Engineer: The target is a PemK-like protein from Rhodobacterales.
Target sequence: MTDSDTPKIGQVWRYPYLWSHEADAGRIEGAKQRPTAVSLLTTNKEGEDVVMLVPLTTLDPAGNPFAVKVPETELRRAGLDPAVQAWVIANEYNFEAYKRTYYLEPGAHQGQFSSMFIKLVQGKMVEAIKSRKAKGVSRN
The binder is a nanobody, with residues numbered sequentially along the chain shown.
Starting binder sequence: DVQLQESGGGLVQAGGSLRLSCAASGSTDLILMMGWWRQAPGKEREFVARIDVHDDTTLADSVKGRFTISIDSAENTLALQMNRLKPEDTAVYYCFAIAGRKYWGQGTQVTVSS

A model of the two together, with the target as the first chain:
């Protein structure tokens, strides 16, 4: 992976996101590529660098306290249509040791959320993780 | 952003003990994990220990049974209790934190004489 391919916090990528309910049903690949944000960088127990990715959706999150509505200005920063309502779902994520398995394809990078907005998303993720309400799906 | 300040390093005889501390400041509400890595002269930095927000700990095999990691969440202060130190534990010890991304301290020297 070259420096241009290294995921950076706040980047929005077209990514074959796999929802937790899909993974529970036995799927190993996402049904389609969707806008997905690089939210957190962490390490696994083997010491490898791990990226944590959160999905965007246009489906009304129905009162999910971990859904973060994306403001019009941030939709533009992310390379998305600002006329369409969207939310980041911060209590679901995919994660991968990105140096061993690569789903972040060159050219799939669409934009980048501001540092202020991604920190809001991170706060919701941290809240969900601390309260054990987050669901993660490994892509390795 | 998170700032990390290590303390507690020094010179100790083999078989002795040291307690390292790491104080975190800044955006500490985003911290999901803290821990320690070390780097001996001429070697790559190696994992030592970590503790997450659920107090789940992981220690490297080389330090299990000798080192204990803990966190004082009220003070955002990480501690590494190092017992039965060996000369091969000599290294610069770096505190790290995961808070959106990885943050590193400046390091504190631990030297274990034979």
């Amino acid at each position: 992976m070259t420096d241009s391919d290294t995921p950076k916090i706040g980047q929005v990528w077209r990514y074959p996101y796999l929802w937790s309910h899909e993974a529970d049903a036995g799927r190993i690949e996402g049904a389609k590529q969707r806008p997905t944000a690089v939210s957190l960088l962490t390490t696994n127990k083997e010491g490898e660098d791990v990226v944590m990715l959160v999905p965007l959706t246009t489906l009304d999150p129905a009162g999910n306290p971990f859904a973060v509505k994306v403001p019009e200005t941030e939709l533009r920063r992310a390379g998305l249509d600002p006329a369409v309502q969207a939310w980041v779902i911060a209590n679901e994520y995919n994660f991968e040791a990105y140096k061993r398995t690569y789903y972040l394809e060159p050219g799939a990078h669409q934009g980048q959320f501001s540092s202020m907005f991604i920190k809001l998303v991170q706060g919701k993720m941290v809240e969900a993780i601390k309260s054990r309400k987050a669901k993660g799906v490994s892509r390795n | 952003d998170v700032q990390l300040q290590e303390s507690g390093g020094g010179l100790v005889q083999a078989g002795g003990s040291l307690r390292l501390s790491c104080a975190a400041s800044g955006s500490t509400d985003l911290i999901l994990m803290m821990g320690w890595w070390r780097q001996a002269p001429g070697k790559e930095r190696e994992f030592v220990a970590r503790i997450d927000v659920h107090d789940d700990t992981t220690l490297a095999d080389s330090v299990k049974g000798r080192f204990t990691i803990s966190i004082d969440s009220a003070e955002n202060t990480l501690a590494l209790q190092m017992n039965r130190l060996k000369p091969e534990d000599t290294a610069v010890y770096y505190c790290f934190a995961i808070a959106g991304r990885k943050y590193w301290g400046q390091g504190t020297q631990v030297t274990v004489s034979s």
Every structure and effect we discuss is computed by a structure prediction model, and nobody has measured binding. First, my supervisor wants this checked: is the G100→F candidate a better binder than the running best, which for now is the starting design?

Analyst: No, it is predicted to be a much poorer binder, so the starting design stays. G100 sits in CDR3, where its backbone hydrogen-bonds with the backbone of the target's L41. With F100 the model offers no placement firm enough to read contacts from. A likely reason is size: glycine has no side chain, and phenylalanine puts a large ring into a close-fitting spot.

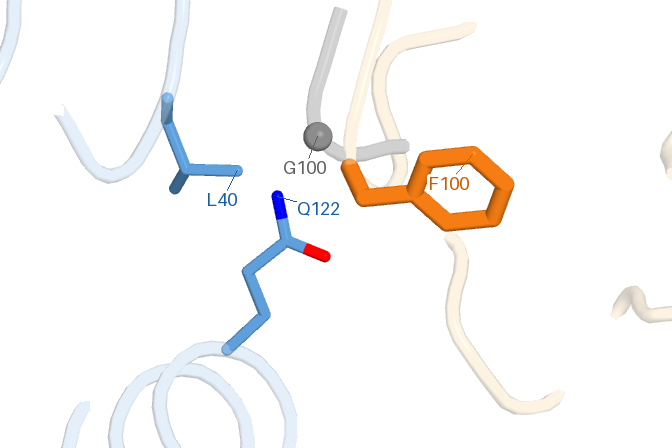
G100→F near the target's L40 and Q122, with the old side chain in gray, the new one in orange and the target's residues in blue. Throughout, dashed lines are the polar contacts of just the one model drawn; the description keeps to bonds found in a majority of the models.

Engineer: Does L30→F + I31→T, a pair in CDR1, reduce how well the binder holds the target?

Analyst: Yes, the hold is predicted to be reduced, and the starting design is kept. Before the edits, L30 lightly touches the target's Q122, G123 and V126, while I31 grazes K130. Neither new residue has a placement that can be trusted. Threonine is more polar than isoleucine and phenylalanine bulkier than leucine, so either could be responsible; the pair can't be split from this candidate alone.

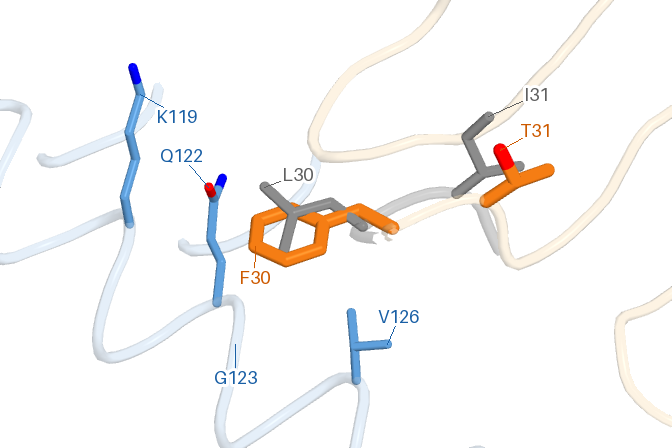
L30→F + I31→T, shown with the target's K119, Q122, G123 and V126.

Engineer: How does L32→S, also in CDR1, fare against the running best?

Analyst: It is predicted to fare far worse, so L32 stays. This leucine rests against the target's V126 and I129, two oily side chains. The contacts of S32 can't be read with any confidence. The probable problem is that serine is small and polar, and has little to offer a greasy patch.

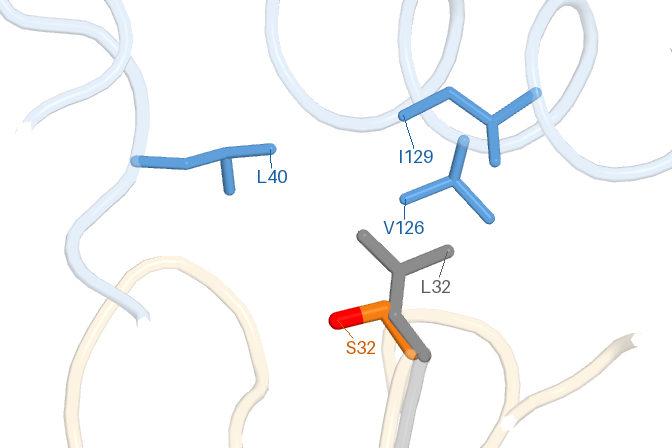
L32→S laid onto the earlier design's pose, with the target's L40, V126 and I129.

Engineer: What consequence would you expect from R101→K for target engagement?

Analyst: Probably no change in engagement, by the model's estimate, and the running best keeps R101. This CDR3 residue only brushes the target's L41, and K101 does the same. Both side chains are long and positively charged, which probably explains why the swap matters so little.

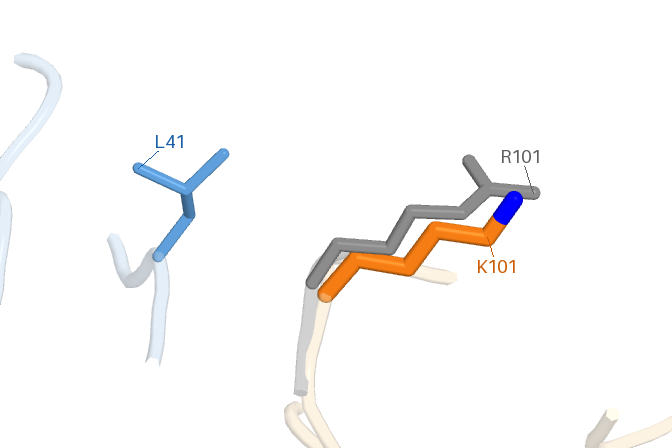
R101→K beside the target's L41.

Engineer: Is the I98→F candidate the better binder?

Analyst: No, the prediction makes it a poorer one, and I98 remains. In CDR3, I98 sits against the target's T42. The model doesn't settle on a reliable position for F98, so its contacts stay unknown. The aromatic ring is larger than isoleucine's side chain and may be too bulky here.

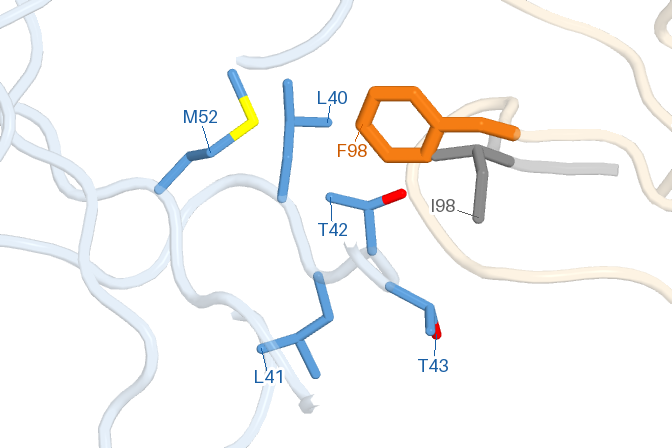
I98→F with the target's L40, L41, T42, T43 and M52.

Engineer: Back in CDR1, does I31→L weaken the hold on the target?

Analyst: No, the hold is predicted to become firmer, and this candidate becomes the running best. The contacts don't say why. I31 only skims the target's K130, and L31 does just the same. The two side chains are equally oily and equal in size, differing only in shape, so any explanation would be a guess.

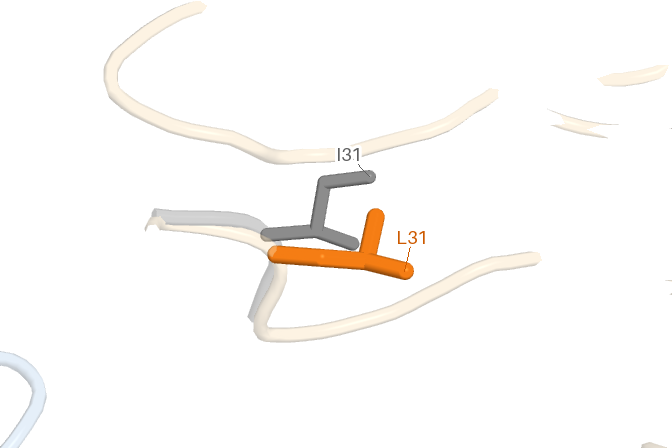
I31→L, where no target residue is close enough to be drawn.

Engineer: Starting from that design, how does D29→S + R101→Q fare?

Analyst: It is predicted to fare better, and both edits are carried forward. In CDR1, D29 lightly touches the target's V126 and K130; S29 makes a backbone hydrogen bond to K130. In CDR3, residue 101 grazes the target's I9 and L41 both before and after. The new hydrogen bond may help, but it comes from the backbone rather than the serine side chain, and the edits arrive together, so neither can claim the gain.

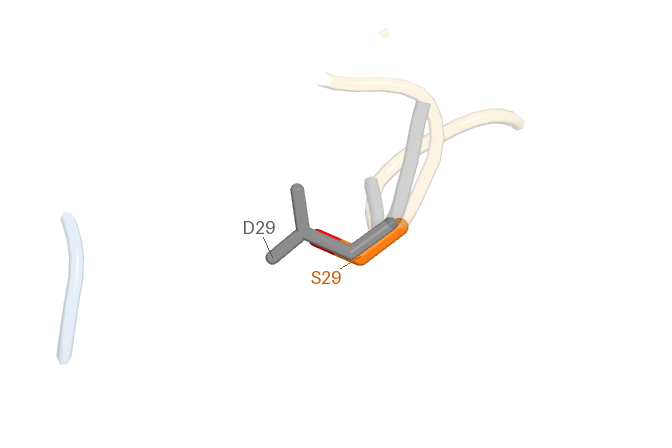
D29→S, where no target residue is close enough to be drawn.

Engineer: And H54→E + I98→Q? What would that do to engagement?

Analyst: Probably much weaker engagement, according to the prediction, so both original residues stay. H54, in CDR2, hydrogen-bonds through its side chain to the backbone of the target's I129 and K130, and also rests on I129 and R132. I98 still lies against T42. Neither replacement can be placed reliably. One plausible factor is that glutamine is more polar than isoleucine, but the shares of the two edits can't be separated.

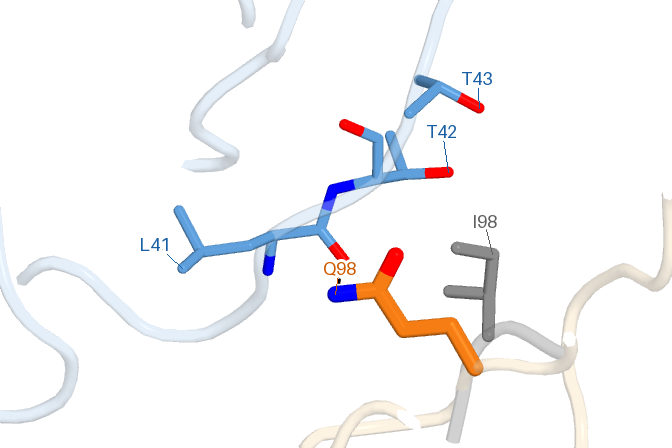
I98→Q with the target's L41, T42 and T43.

Engineer: Then take position 98 alone: is I98→L a better binder than the running best?

Analyst: Yes, it is predicted to be far better, and it becomes the running best. L98 still sits against the target's T42, so the direct contact hardly changes. The differences are nearby: the backbone of G100 gives up its hydrogen bond with L41's backbone for one to the target's Q122, and the binder's K102 now rests on L41. Leucine's different shape may let CDR3 settle in another way, though the contacts alone don't account for so large an effect.

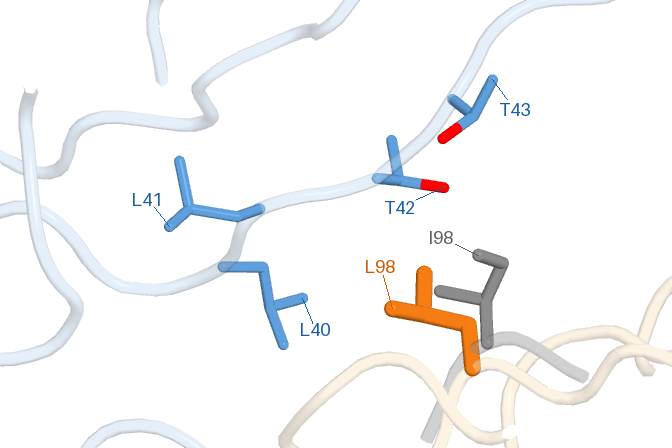
I98→L with the target's L40, L41, T42 and T43.

Engineer: Does L32→G + L98→V reduce the hold?

Analyst: Yes, the hold is predicted to be greatly reduced, and both leucines are kept. They touch separate parts of the target: L32 meets V126 and I129, and L98 meets T42. No trustworthy contacts are available for either new residue. Both edits trim oily side chain, glycine removing it entirely, which could cost contact at both places. How much each contributes is open.

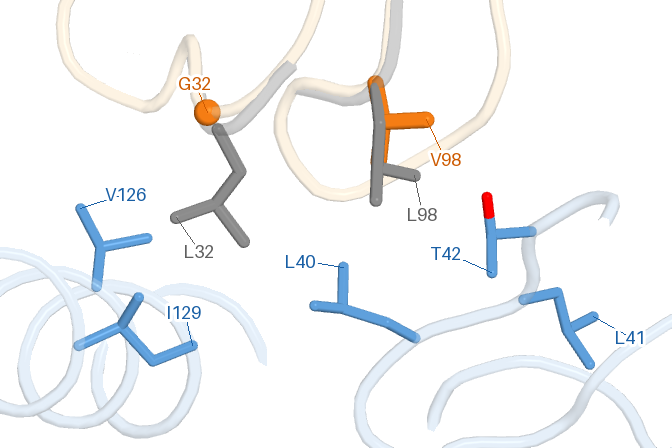
L98→V + L32→G laid onto the earlier design's pose, with the target's L40, L41, T42, V126 and I129.

Engineer: How does V53→W in CDR2 compare?

Analyst: It is predicted to fare far worse, so V53 stays. Oddly, W53 still leans on the target's K130, as V53 does, and the backbone of the binder's L31 gains a hydrogen bond to K130. Meanwhile H54 moves off I129 and onto K130. Tryptophan's bulk may be what disturbs its neighbor, but the contact changes are too mixed to explain the size of the loss.

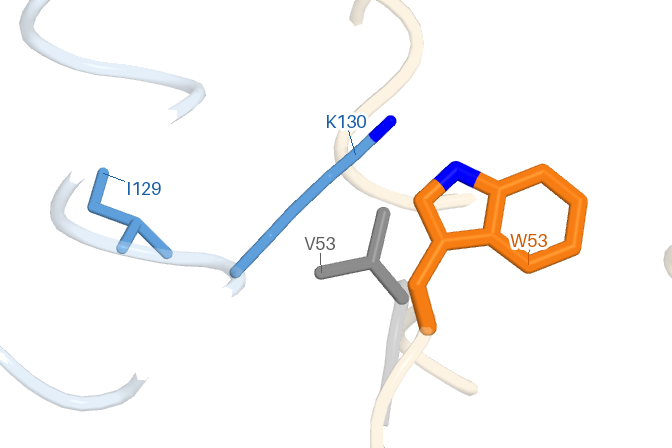
V53→W with the target's I129 and K130.

Engineer: What about G100→L? Predict its consequence for engagement.

Analyst: Probably much weaker engagement, as the model sees it, and G100 is retained. The backbone hydrogen bond to the target's Q122 survives, and L100 adds side-chain contact with that same residue. In exchange, the binder's L30 loses its own contact with Q122. As with F100, the likely trouble is that a sizeable side chain crowds a place suited to none.

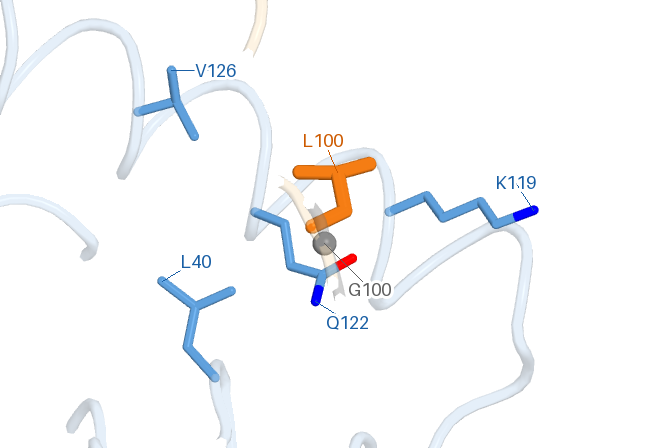
G100→L with the target's L40, K119, Q122 and V126.

Engineer: My supervisor also asks about L30→T: is that candidate the better binder?

Analyst: No, it is predicted to be a much poorer one, and L30 stays. In the running best, L30 rests on the target's Q122 and V126. T30 keeps V126 but loses Q122. Threonine is smaller and more polar, so it probably covers less of this surface.

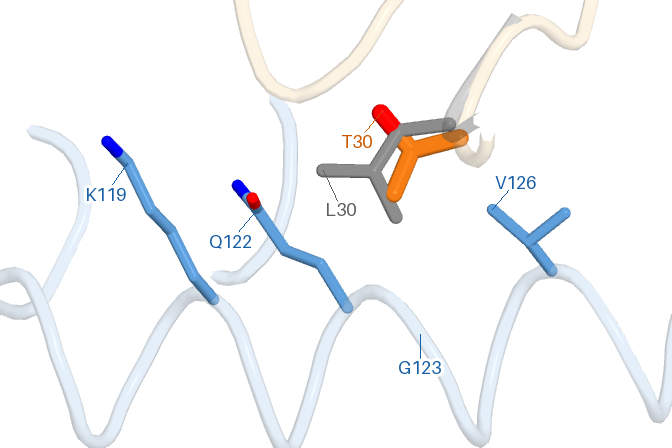
L30→T with the target's K119, Q122, G123 and V126.

Engineer: Does L32→R loosen the binder's grip?

Analyst: Yes, the grip is predicted to be far weaker, so L32 is kept. Its partners are still the target's V126 and I129, and the model finds no dependable position for R32. A charged side chain is a poor match for two oily ones, which is the probable reason.

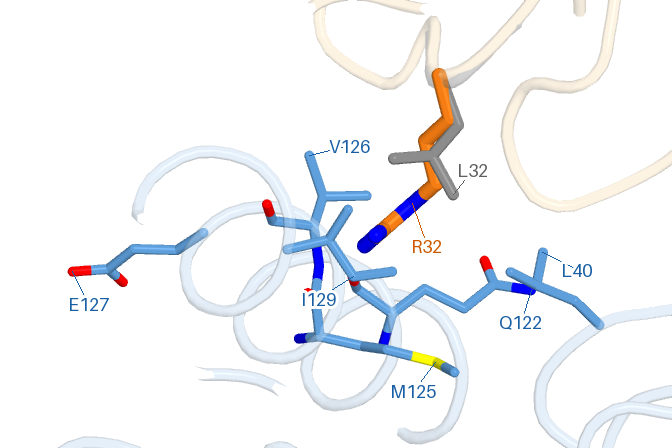
L32→R laid onto the earlier design's pose, with the target's L40, Q122, M125, V126, E127 and I129.

Engineer: How does T58→Y, at the CDR2 end of the interface, fare?

Analyst: It is predicted to fare worse, and T58 remains. T58 makes only slight contact with the target's K45, whereas Y58 lies firmly against it. More contact would usually look like an improvement, so the listed contacts don't explain this result.

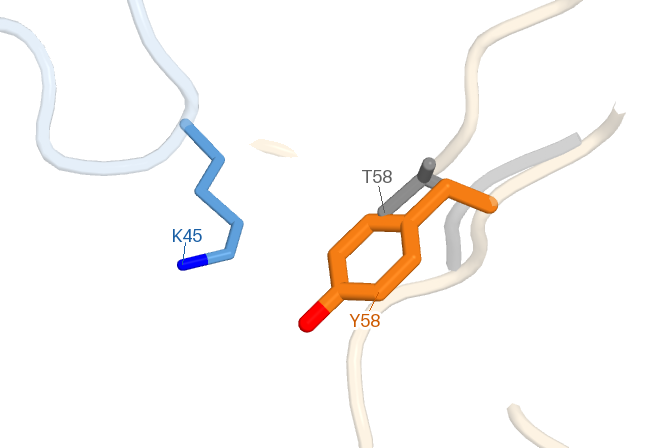
T58→Y beside the target's K45.

Engineer: What would L31→Y + K102→Y do to engagement?

Analyst: Probably weaken it greatly, by prediction, so neither edit is adopted. L31 has only a slight touch on the target's K130. K102, in CDR3, does far more: it forms a salt bridge with D49, hydrogen-bonds to T43 and rests on L41 and T42. The tyrosines' contacts can't be read reliably. Tyrosine lacks the positive charge needed for the salt bridge, a likely cost, though L31→Y may contribute too.

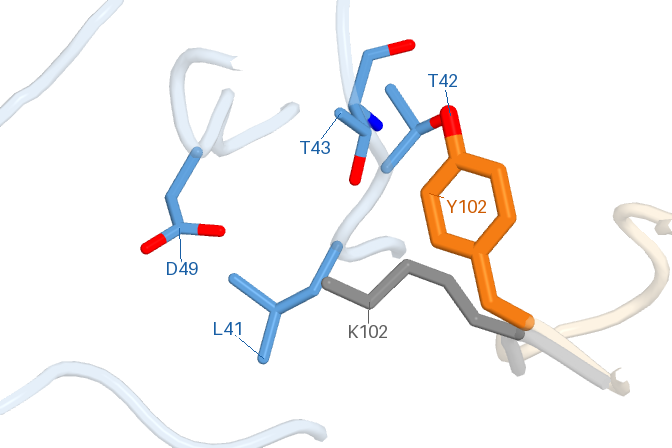
K102→Y laid onto the earlier design's pose, with the target's L41, T42, T43 and D49.

Engineer: And K102→D on its own: is it better than the running best?

Analyst: No, it is predicted to be a poorer binder, and K102 stays. D102 hydrogen-bonds to the target's T42 and T43 and still touches T42, but the salt bridge with D49 is gone, as is G100's backbone hydrogen bond to Q122. The binder's W37 picks up contact with K45. The simplest inference is charge: aspartate sets a negative group near the target's own negative D49.

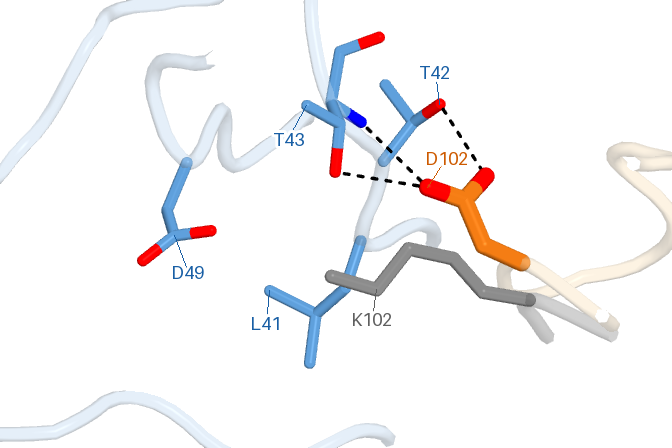
K102→D with the target's L41, T42, T43 and D49.

Engineer: So which design ends up as the overall best?

Analyst: The one carrying I31→L, D29→S, R101→Q and I98→L. It is predicted to be far better than the starting design, with an interface the model places confidently.
Final binder sequence: DVQLQESGGGLVQAGGSLRLSCAASGSTSLLLMMGWWRQAPGKEREFVARIDVHDDTTLADSVKGRFTISIDSAENTLALQMNRLKPEDTAVYYCFALAGQKYWGQGTQVTVSS

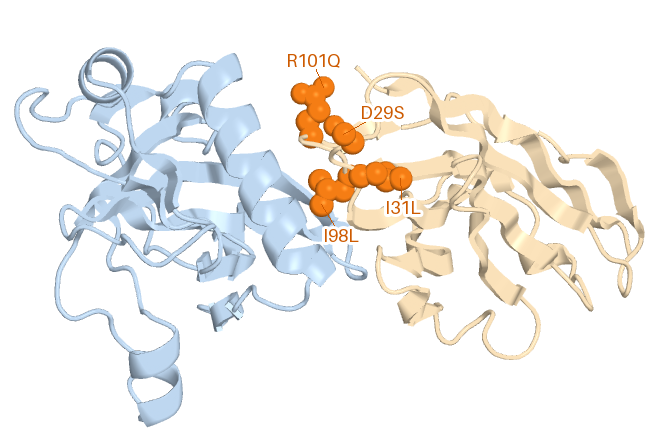
The whole final complex, with the target in pale blue, the binder in pale orange and the side chains that differ from the start as orange spheres.

Engineer: What, then, does this target want from a binder?

Analyst: The predictions favor oily side chains in CDR1. Position 32 should stay leucine, facing the target's V126 and I129: serine and arginine each do far worse alone, and glycine fails in a pair. Position 30 also favors leucine over threonine, while phenylalanine there was tried only alongside another edit. At 31, leucine edges out isoleucine for reasons the contacts don't show.

In CDR3, they favor leucine at 98, against T42. Isoleucine is less good and phenylalanine worse than isoleucine; valine and glutamine appear only in losing pairs. Position 100 should remain glycine, since both large side chains tried there do badly. Position 102 wants a positive charge to meet D49, so avoid aspartate; tyrosine's part in its failed pair is less certain.

In CDR2, keep valine at 53 rather than tryptophan, and threonine at 58 rather than tyrosine. H54 makes several contacts worth preserving, though its only replacement, glutamate, came with a second edit. The framework residues W37 and F47 also touch the target, but no edit tests them. The benefit of S29 and Q101 belongs to the pair until each is tried alone.

The broader lesson is that added contact is no guarantee: L100 and Y58 both gain some and are still predicted to bind less well.